Engineer: An arginine in a loop marks this site on CheW, the bacterial chemotaxis protein, amid strands that mix charged and hydrophobic side chains.

The target sequence is MSAESTLQQEQIRQKAGKYLTFVLAGEEYGLEILKVREIIGMMDITAVPRTPEFVKGVINLRGKVIPVVDLRLKFGMQQADQTAETCIIVVYVGDMEMGILVDKVSEVLDISGEDIEEAPSFGVNVDTEFILGIGKAGGKVTILLDIGRVLTKEDVSAAVAE

The starting nanobody is QVQLVESGGGLVQAGGSLRLSCAASGYNIILYIMGWYRQAPGKERELVAGIDGLEDTTYYADSVKGRFTISRDNAKNTVYLQMNSLKPEDTAVYYCAATHIWDDDYEYWGQGTQVTVSS

Folding the sequences together gives this model.
């Protein structure tokens, strides 16, 4: 057993906790609940020019201008039609707030360290650098995202520069 | 905006049951502490039952403990109050309220639903 393998397993166990789970293209994803500020239904998004395609624009949340990223497009998936289940999850990325557009929100799930596995090099639709691990709790497989690696200030710089 | 709409109130005989619903729109209730309050004529509004937004942690006033059950359905964005073994003393307007778990400046109230328990 190498020191690298032991450190990786220890870091994965540190990812135990509560996750907000959601769906993109039929797959379950999760993000740390402490990174979530708000979960809202669809609202009007004001497009901002000269942003990446996955930046849908901005919303006004209680007087704050929040950039919104379409997470399907960020991951190279096909854009979906909006439904009654479509949601915006407002998350913290550092000291910044950003919205992510998802197909639907599922639940809050407690995932213990023993239920988190390293992401495989294949069989996932998302770049492994974005993945904290694979949660296997409650008879479900959930792709746990590192939201700070998925979303960066640079992704939305034109929308927030004003 | 969070909007809370209560329903399920009405007239019921003592010993009967009612189920109140509180449907939320605008925001998802997962990040809110949800509560039921009641106010009888000439009395102050009192907390009856509450449920922590992230867990099944519940609170009940002593006067309703064992008779009332609060629950939530996150898929329907709805909170329920099951009221059993109703007494005339339970007669009141029942209000649903939501307080954001991390920011208590975000507090929302429904319009209320009347519950009347006849003897």
């Amino acid at each position: 057993m190498s020191a690298e393998s032991t450190l990786q397993q220890e870091q994965i166990r540190q990812k135990a906790g509560k996750y907000l789970t959601f769906v993109l293209a039929g797959e379950e994803y999760g993000l740390e609940i402490l990174k979530v500020r708000e979960i809202i239904g669809m609202m009007d998004i004001t497009a901002v020019p000269r942003t990446p395609e996955f930046v849908k624009g901005v919303i006004n949340l209680r007087g704050k201008v929040i950039p919104v990223v379409d997470l399907r497009l960020k991951f190279g998936m096909q854009q979906a039609d909006q439904t009654a289940e479509t949601c915006i999850i407002v998350v913290y990325v550092g000291d910044m707030e950003m919205g992510i557009l998802v197909d639907k929100v599922s639940e809050v799930l407690d995932i213990s360290g023993e239920d988190i596995e390293e992401a495989p090099s294949f069989g996932v639709n998302v770049d492994t650098e974005f993945i904290l691990g694979i949660g296997k709790a409650g008879g479900k497989v959930t792709i746990l995202l590192d939201i700070g690696r998925v979303l960066t200030k640079e992704d939305v710089s034109a929308a927030v520069a004003e | 905006q969070v909007q809370l709409v209560e329903s399920g109130g009405g007239l019921v005989q003592a010993g009967g049951s009612l189920r109140l619903s509180c449907a939320a729109s605008g925001y998802n209730i997962i990040l809110y502490i949800m509560g039921w309050y009641r106010q009888a004529p000439g009395k102050e509004r009192e907390l009856v039952a509450g449920i922590d937004g992230l867990e099944d942690t519940t609170y009940y006033a002593d006067s309703v403990k064992g008779r009332f059950t609060i629950s939530r359905d996150n898929a329907k964005n709805t909170v329920y109050l099951q009221m059993n073994s109703l007494k005339p003393e339970d007669t009141a307007v029942y209000y649903c309220a939501a307080t954001h778990i991390w920011d208590d400046d975000y507090e929302y109230w429904g319009q209320g639903t009347q519950v009347t328990v006849s003897s």

How should I read the comparisons?

Analyst: The structures are predictions, and every verdict on binding is computed from them, with nothing measured. Numbering runs sequentially along each chain, without an antibody scheme. Each variant is compared with the reference, the best design up to that point.

Engineer: Take Y32K. In the nanobody's CDR1, Tyr32 lies against the target's Glu38 and hydrogen-bonds to both it and that arginine, Arg62. What does lysine do?

Analyst: It makes a far poorer predicted binder, with no reliable placement on CheW. Lysine might pair with Glu38, but it brings positive charge near Arg62. A neutral ring with a hydroxyl probably suits these oppositely charged partners better.

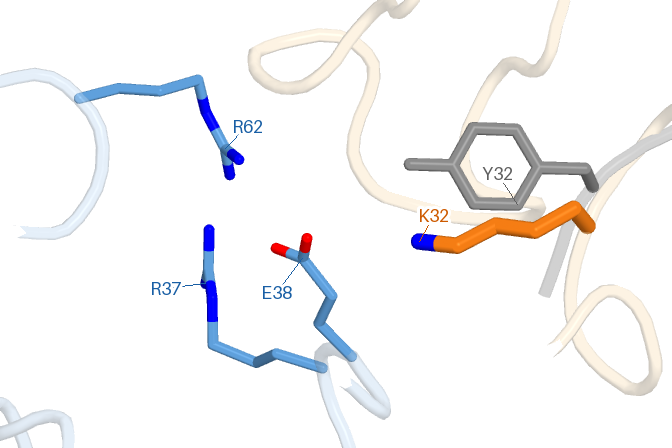
Y32K beside target Arg37, Glu38 and Arg62, with the old side chain gray, the new one orange and the target's residues blue. These views use one predicted model apiece and draw its polar contacts as dashes; a bond that most other predictions lack is treated as absent in the text.

Engineer: In CDR2, Glu55 rests against the target's Lys18 and forms a salt bridge with it. What about E55D?

Analyst: The modelled interaction gets weaker, and the binding arrangement becomes uncertain. Aspartate keeps the charge but is one carbon shorter, so it may not reach the lysine comfortably.

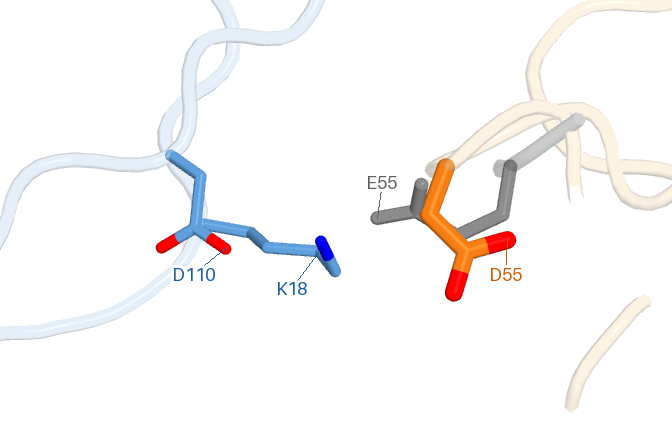
E55D with target Lys18 and Asp110.

Engineer: Next door, Leu54 touches the target's hydrophobic Ile33 and Val108. How does L54I fare?

Analyst: It is predicted to improve binding and becomes the reference. Ile54 touches the target's Lys18 instead, while Trp102 in CDR3 gains contact with Ile33. Branching closer to the backbone may let the loops settle differently while keeping the position hydrophobic.

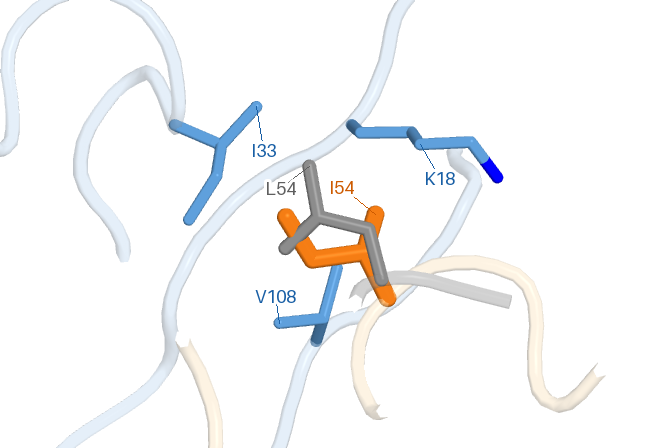
L54I with target Lys18, Ile33 and Val108.

Engineer: Tyr27 in CDR1 lies against the target's Glu38, Ile40 and Arg62, and hydrogen-bonds to the arginine. What happens with Y27E?

Analyst: That is a predicted loss. Glu27 keeps the Ile40 contact and makes a salt bridge with Arg62, but sits close to the like-charged Glu38. The binder's Tyr32 loses its hold on Glu38, and its Leu31 shifts from the target's Ile39 to Ile33. Repulsion and the missing ring probably outweigh the new bridge.

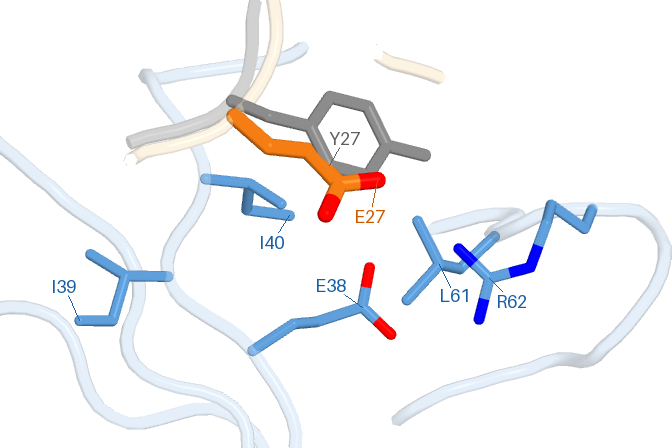
Y27E with target Glu38, Ile39, Ile40, Leu61 and Arg62.

Engineer: With Ile54 in place, the binder's Glu55 still bridges to the target's Lys18. What does E55D do in this setting?

Analyst: Here it is predicted to impair binding severely, and again no dependable complex emerges. The same result beside either leucine or isoleucine suggests that reach matters as well as charge.

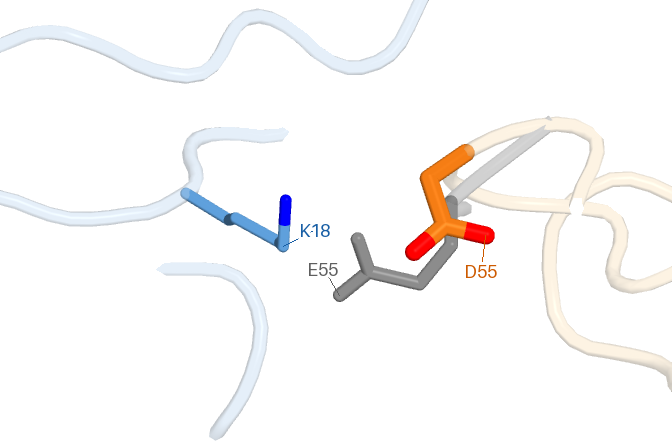
E55D in the Ile54 background, with target Lys18.

Engineer: His100 in CDR3 hydrogen-bonds to the backbone of the target's Arg37. How about H100N?

Analyst: The swap is predicted to destabilize the complex greatly, leaving the nanobody's position unresolved. Asparagine can form hydrogen bonds too, but a backbone partner has little freedom to adjust, so histidine's length and shape may be needed.

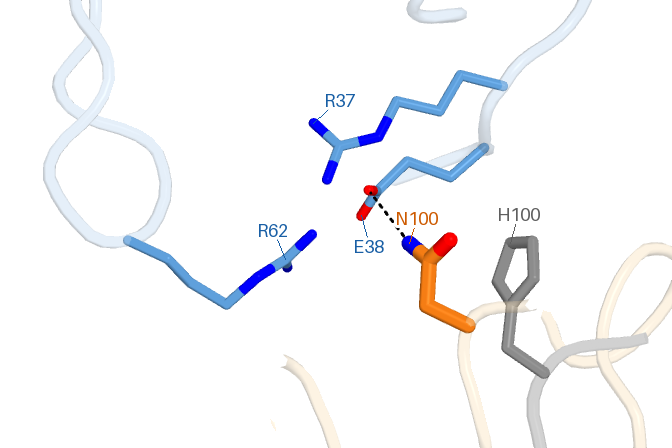
H100N with target Arg37, Glu38 and Arg62.

Engineer: The binder's Tyr108, also in CDR3, hydrogen-bonds to the target's Arg62. What comes of Y108F?

Analyst: Predicted binding is about the same, so the reference keeps tyrosine. Phe108 has no consistent contact with CheW, and the binder's Tyr32 also loses its bond to Arg62. Those particular bonds appear dispensable, perhaps because water can replace them.

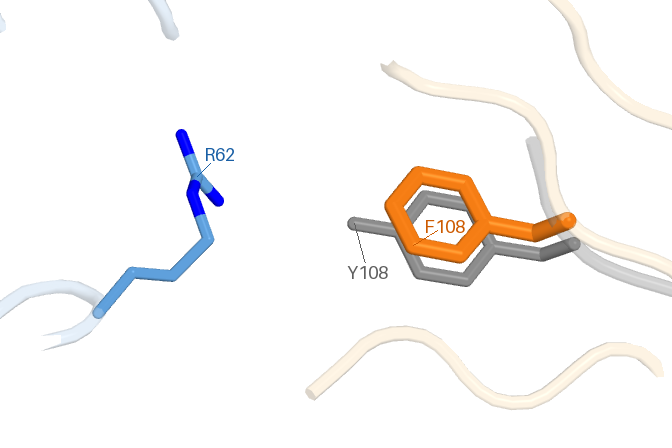
Y108F with target Arg62.

Engineer: Leu31 in CDR1 sits against the target's Glu38 and Ile39. And L31Y?

Analyst: It brings a large predicted loss, and the variant has no convincing fit on the target. Leucine lies directly against a strand, where a longer, rigid ring with a polar tip probably lacks room.

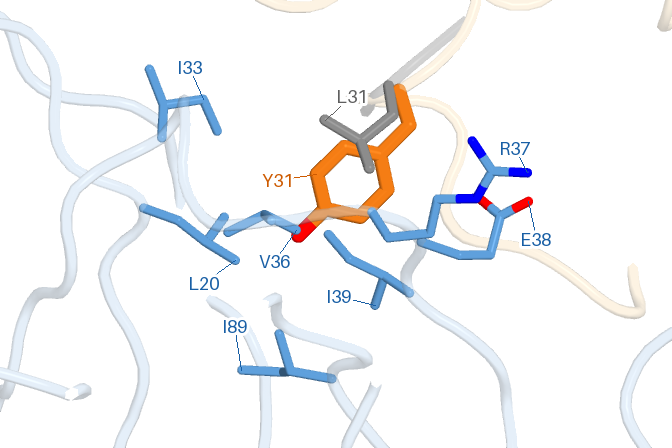
L31Y laid onto the earlier design's pose, with target residues including Ile33, Val36, Glu38 and Ile39.

Engineer: The binder's Trp102 covers the target's Ile33 and Leu34. What does W102F change?

Analyst: The modelled interaction is essentially as strong as before, and tryptophan stays. Phe102 touches only Leu34, and the binder's Asp103 loses its salt bridge with the target's Arg37. A smaller aromatic ring seems to be enough for this hydrophobic patch.

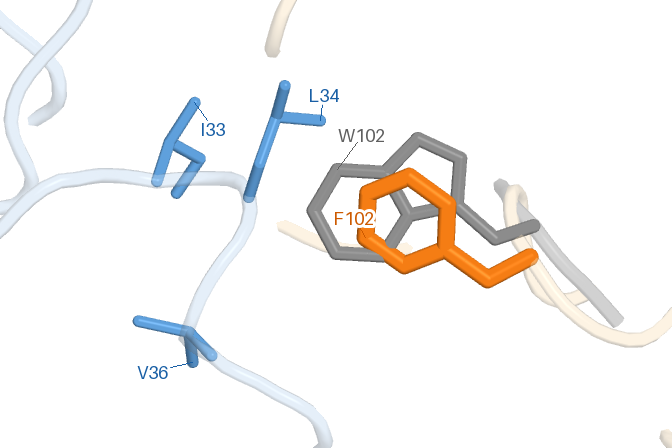
W102F with target Ile33, Leu34 and Val36.

Engineer: In the reference, Asp103 of CDR3 still has that bridge to Arg37. What about D103K?

Analyst: This variant is a much poorer predicted binder and cannot be placed with confidence. The bridge disappears at little cost in W102F, so its loss alone is an unlikely cause. A positive lysine facing the positive arginine is more plausible.

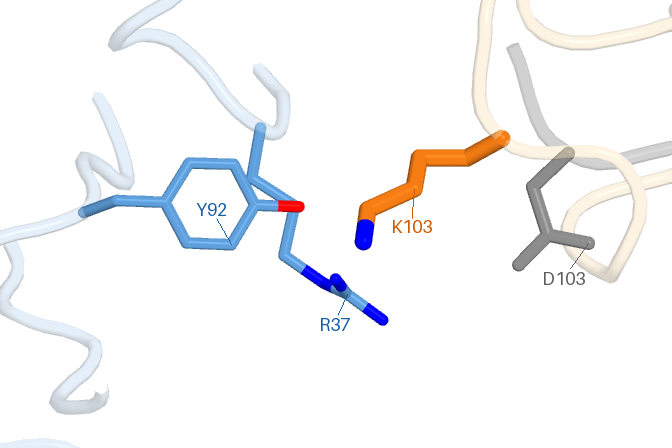
D103K with target Arg37 and Tyr92.

Engineer: Back to the binder's His100 and its bond to the target's Arg37 backbone. How does H100A do?

Analyst: The modelled interaction gets far weaker, with no trustworthy binding geometry. Alanine offers neither a hydrogen-bonding side chain nor much bulk. Together with asparagine, it suggests that the position depends on the ring and where it holds its nitrogen.

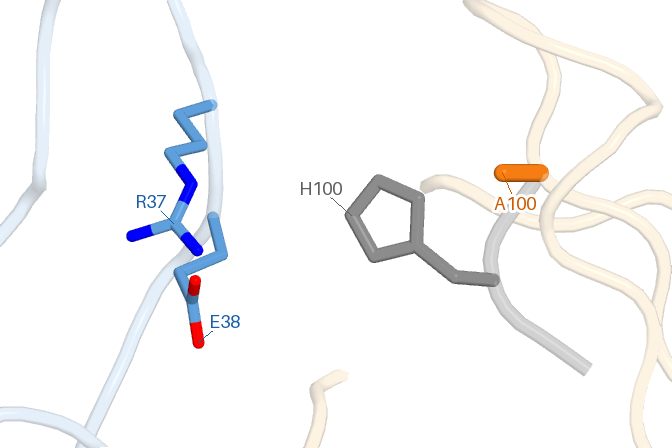
H100A with target Arg37 and Glu38.

Engineer: Ile30 in CDR1 only grazes the target's Leu20, Ile39 and Val108. What is the result of I30K?

Analyst: It is predicted to impair binding heavily, and the docking becomes ambiguous. Those neighbors are all hydrophobic, so lysine would probably have to shed water with little compensation. Even a lightly touching residue can face a surface that rejects charge.

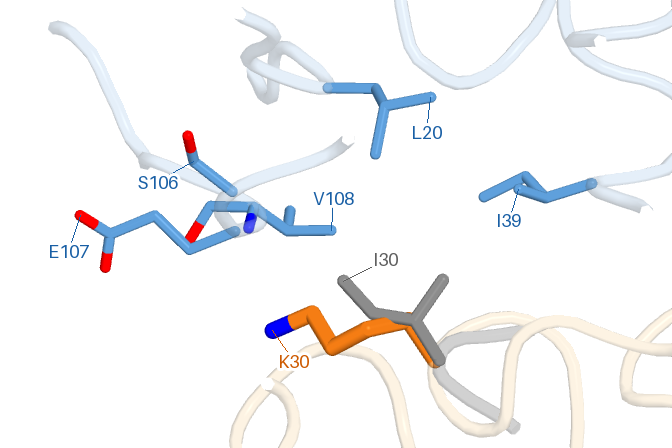
I30K laid onto the earlier design's pose, with target Leu20, Ile39, Ser106, Glu107 and Val108.

Engineer: Consider W102E, again at the CDR3 tryptophan that lies over the target's Ile33 and Leu34.

Analyst: The predicted loss is large, and no clear bound arrangement remains. Phenylalanine is tolerated here, so the likely trouble is replacing a hydrophobic ring with a carboxylate against a greasy surface.

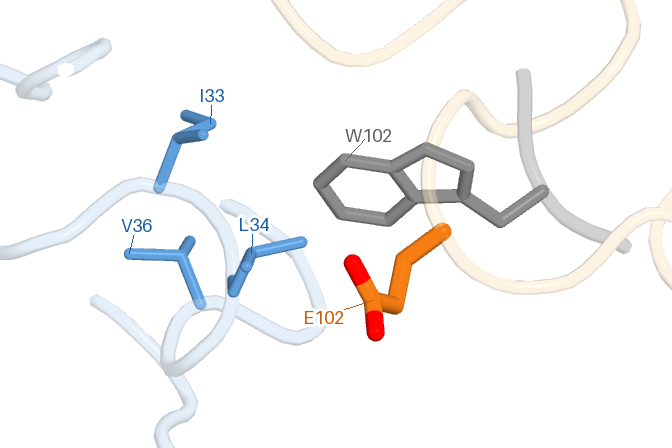
W102E with target Ile33, Leu34 and Val36.

Engineer: Tyr106 in CDR3 leans on the target's Arg62. How does Y106W compare?

Analyst: It is predicted to destabilize the complex sharply, and the model finds no firm seat for the nanobody. Either ring can in principle stack with arginine, so the old contact does not explain this. Tryptophan may simply be too broad for the space.

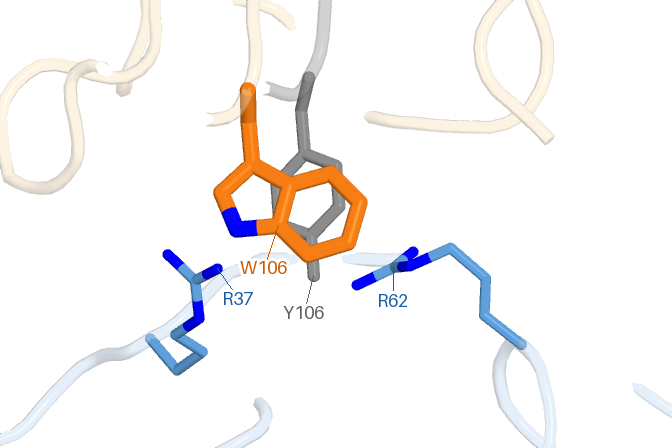
Y106W with target Arg37 and Arg62.

Engineer: The binder's Tyr32 touches the target's Glu38 and bonds to it and Arg62. What does Y32E do?

Analyst: It gives a far poorer predicted binder whose orientation is in doubt. Glutamate could attract Arg62 but would repel Glu38, the mirror image of lysine's problem. Both swaps also remove the ring, so shape and neutrality may each contribute.

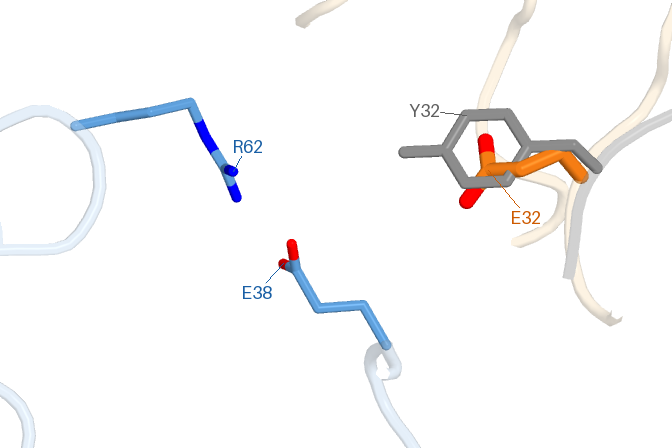
Y32E with target Glu38 and Arg62.

Engineer: Gly26 in CDR1 makes a backbone-to-backbone hydrogen bond with the target's Gly41. What about G26Y?

Analyst: That is a predicted gain, and it joins Ile54 in the reference. Tyr26 keeps the backbone bond and shows no new contact, so the contacts leave the gain unexplained. Replacing a flexible glycine may help hold the loop in shape.

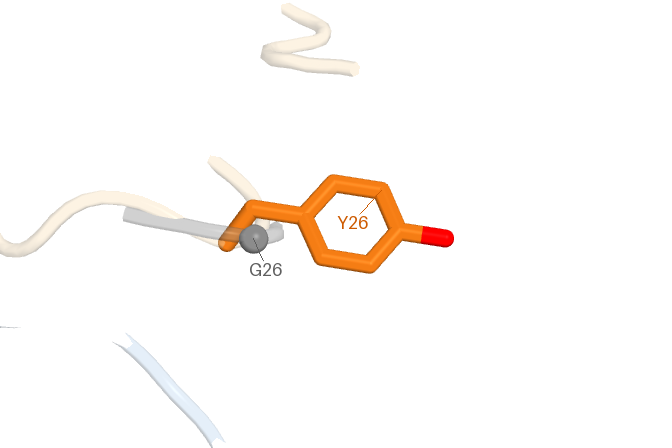
G26Y, with no target residue close enough to be drawn.

Engineer: Asn28 in CDR1 touches the target's Ile39 and pairs with it backbone to backbone. How does N28H fare?

Analyst: The modelled interaction gets stronger, and the swap is carried forward. His28 keeps both interactions and also reaches the target's Val105. The binder's Ile30 settles against Leu20 and Glu107, and its Ile54 against Val108, while Trp102 leaves Leu34 and Asp103 loses its bridge to Arg37. The ring probably fills more space along the strand, and the closer fit seems to outweigh what CDR3 gives up.

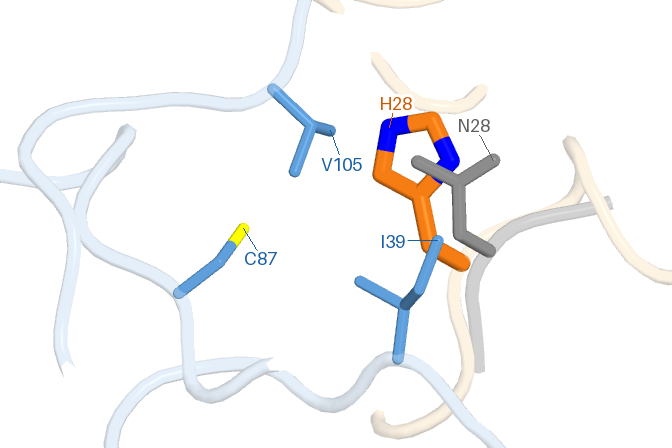
N28H with target Ile39, Cys87 and Val105.

Engineer: Which design is best overall?

Analyst: The one carrying G26Y+N28H+L54I, a far better predicted binder than the start, with a confidently modelled interface. In this complex, Tyr26 also touches the target's Met43, and the framework's Asn74 hydrogen-bonds to the backbone of the target's Ser106.

Its sequence is QVQLVESGGGLVQAGGSLRLSCAASYYHIILYIMGWYRQAPGKERELVAGIDGIEDTTYYADSVKGRFTISRDNAKNTVYLQMNSLKPEDTAVYYCAATHIWDDDYEYWGQGTQVTVSS

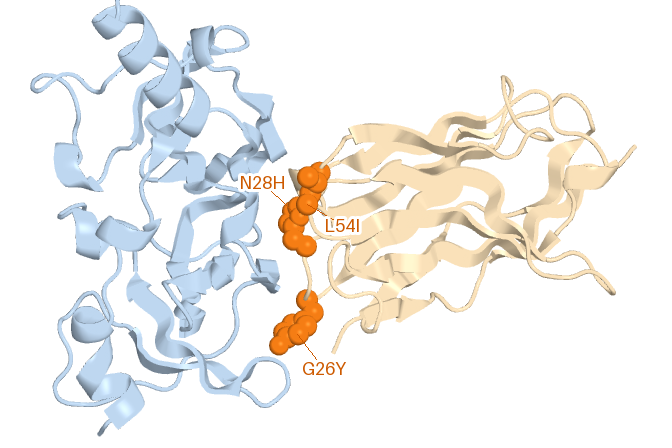
The whole final complex, with the target pale blue, the binder pale orange and the side chains of G26Y+N28H+L54I as orange spheres.

Engineer: So what does this target want from a binder?

Analyst: The predictions favor a CDR1 that pairs its backbone with the target's strand at Ile39 and Gly41, with tyrosine at binder position 26 and histidine at 28. Around the target's Glu38 and Arg62 they favor neutral tyrosines at 27, 32 and 106. The hydrophobic surface formed by the target's Leu20, Ile33, Leu34, Ile39 and Val108 suits aliphatic side chains at binder positions 30, 31 and 54, and an aromatic ring at 102. The polar anchors appear to need exact reach: the binder's Glu55 for Lys18, and its His100 for the Arg37 backbone.

The predictions disfavor charge at binder positions 27, 30, 32 and 102, a positive residue at 103, shorter side chains at 55 and 100, and added bulk at 31 and 106. The hydroxyl of the binder's Tyr108 and the salt bridge from its Asp103 appear optional.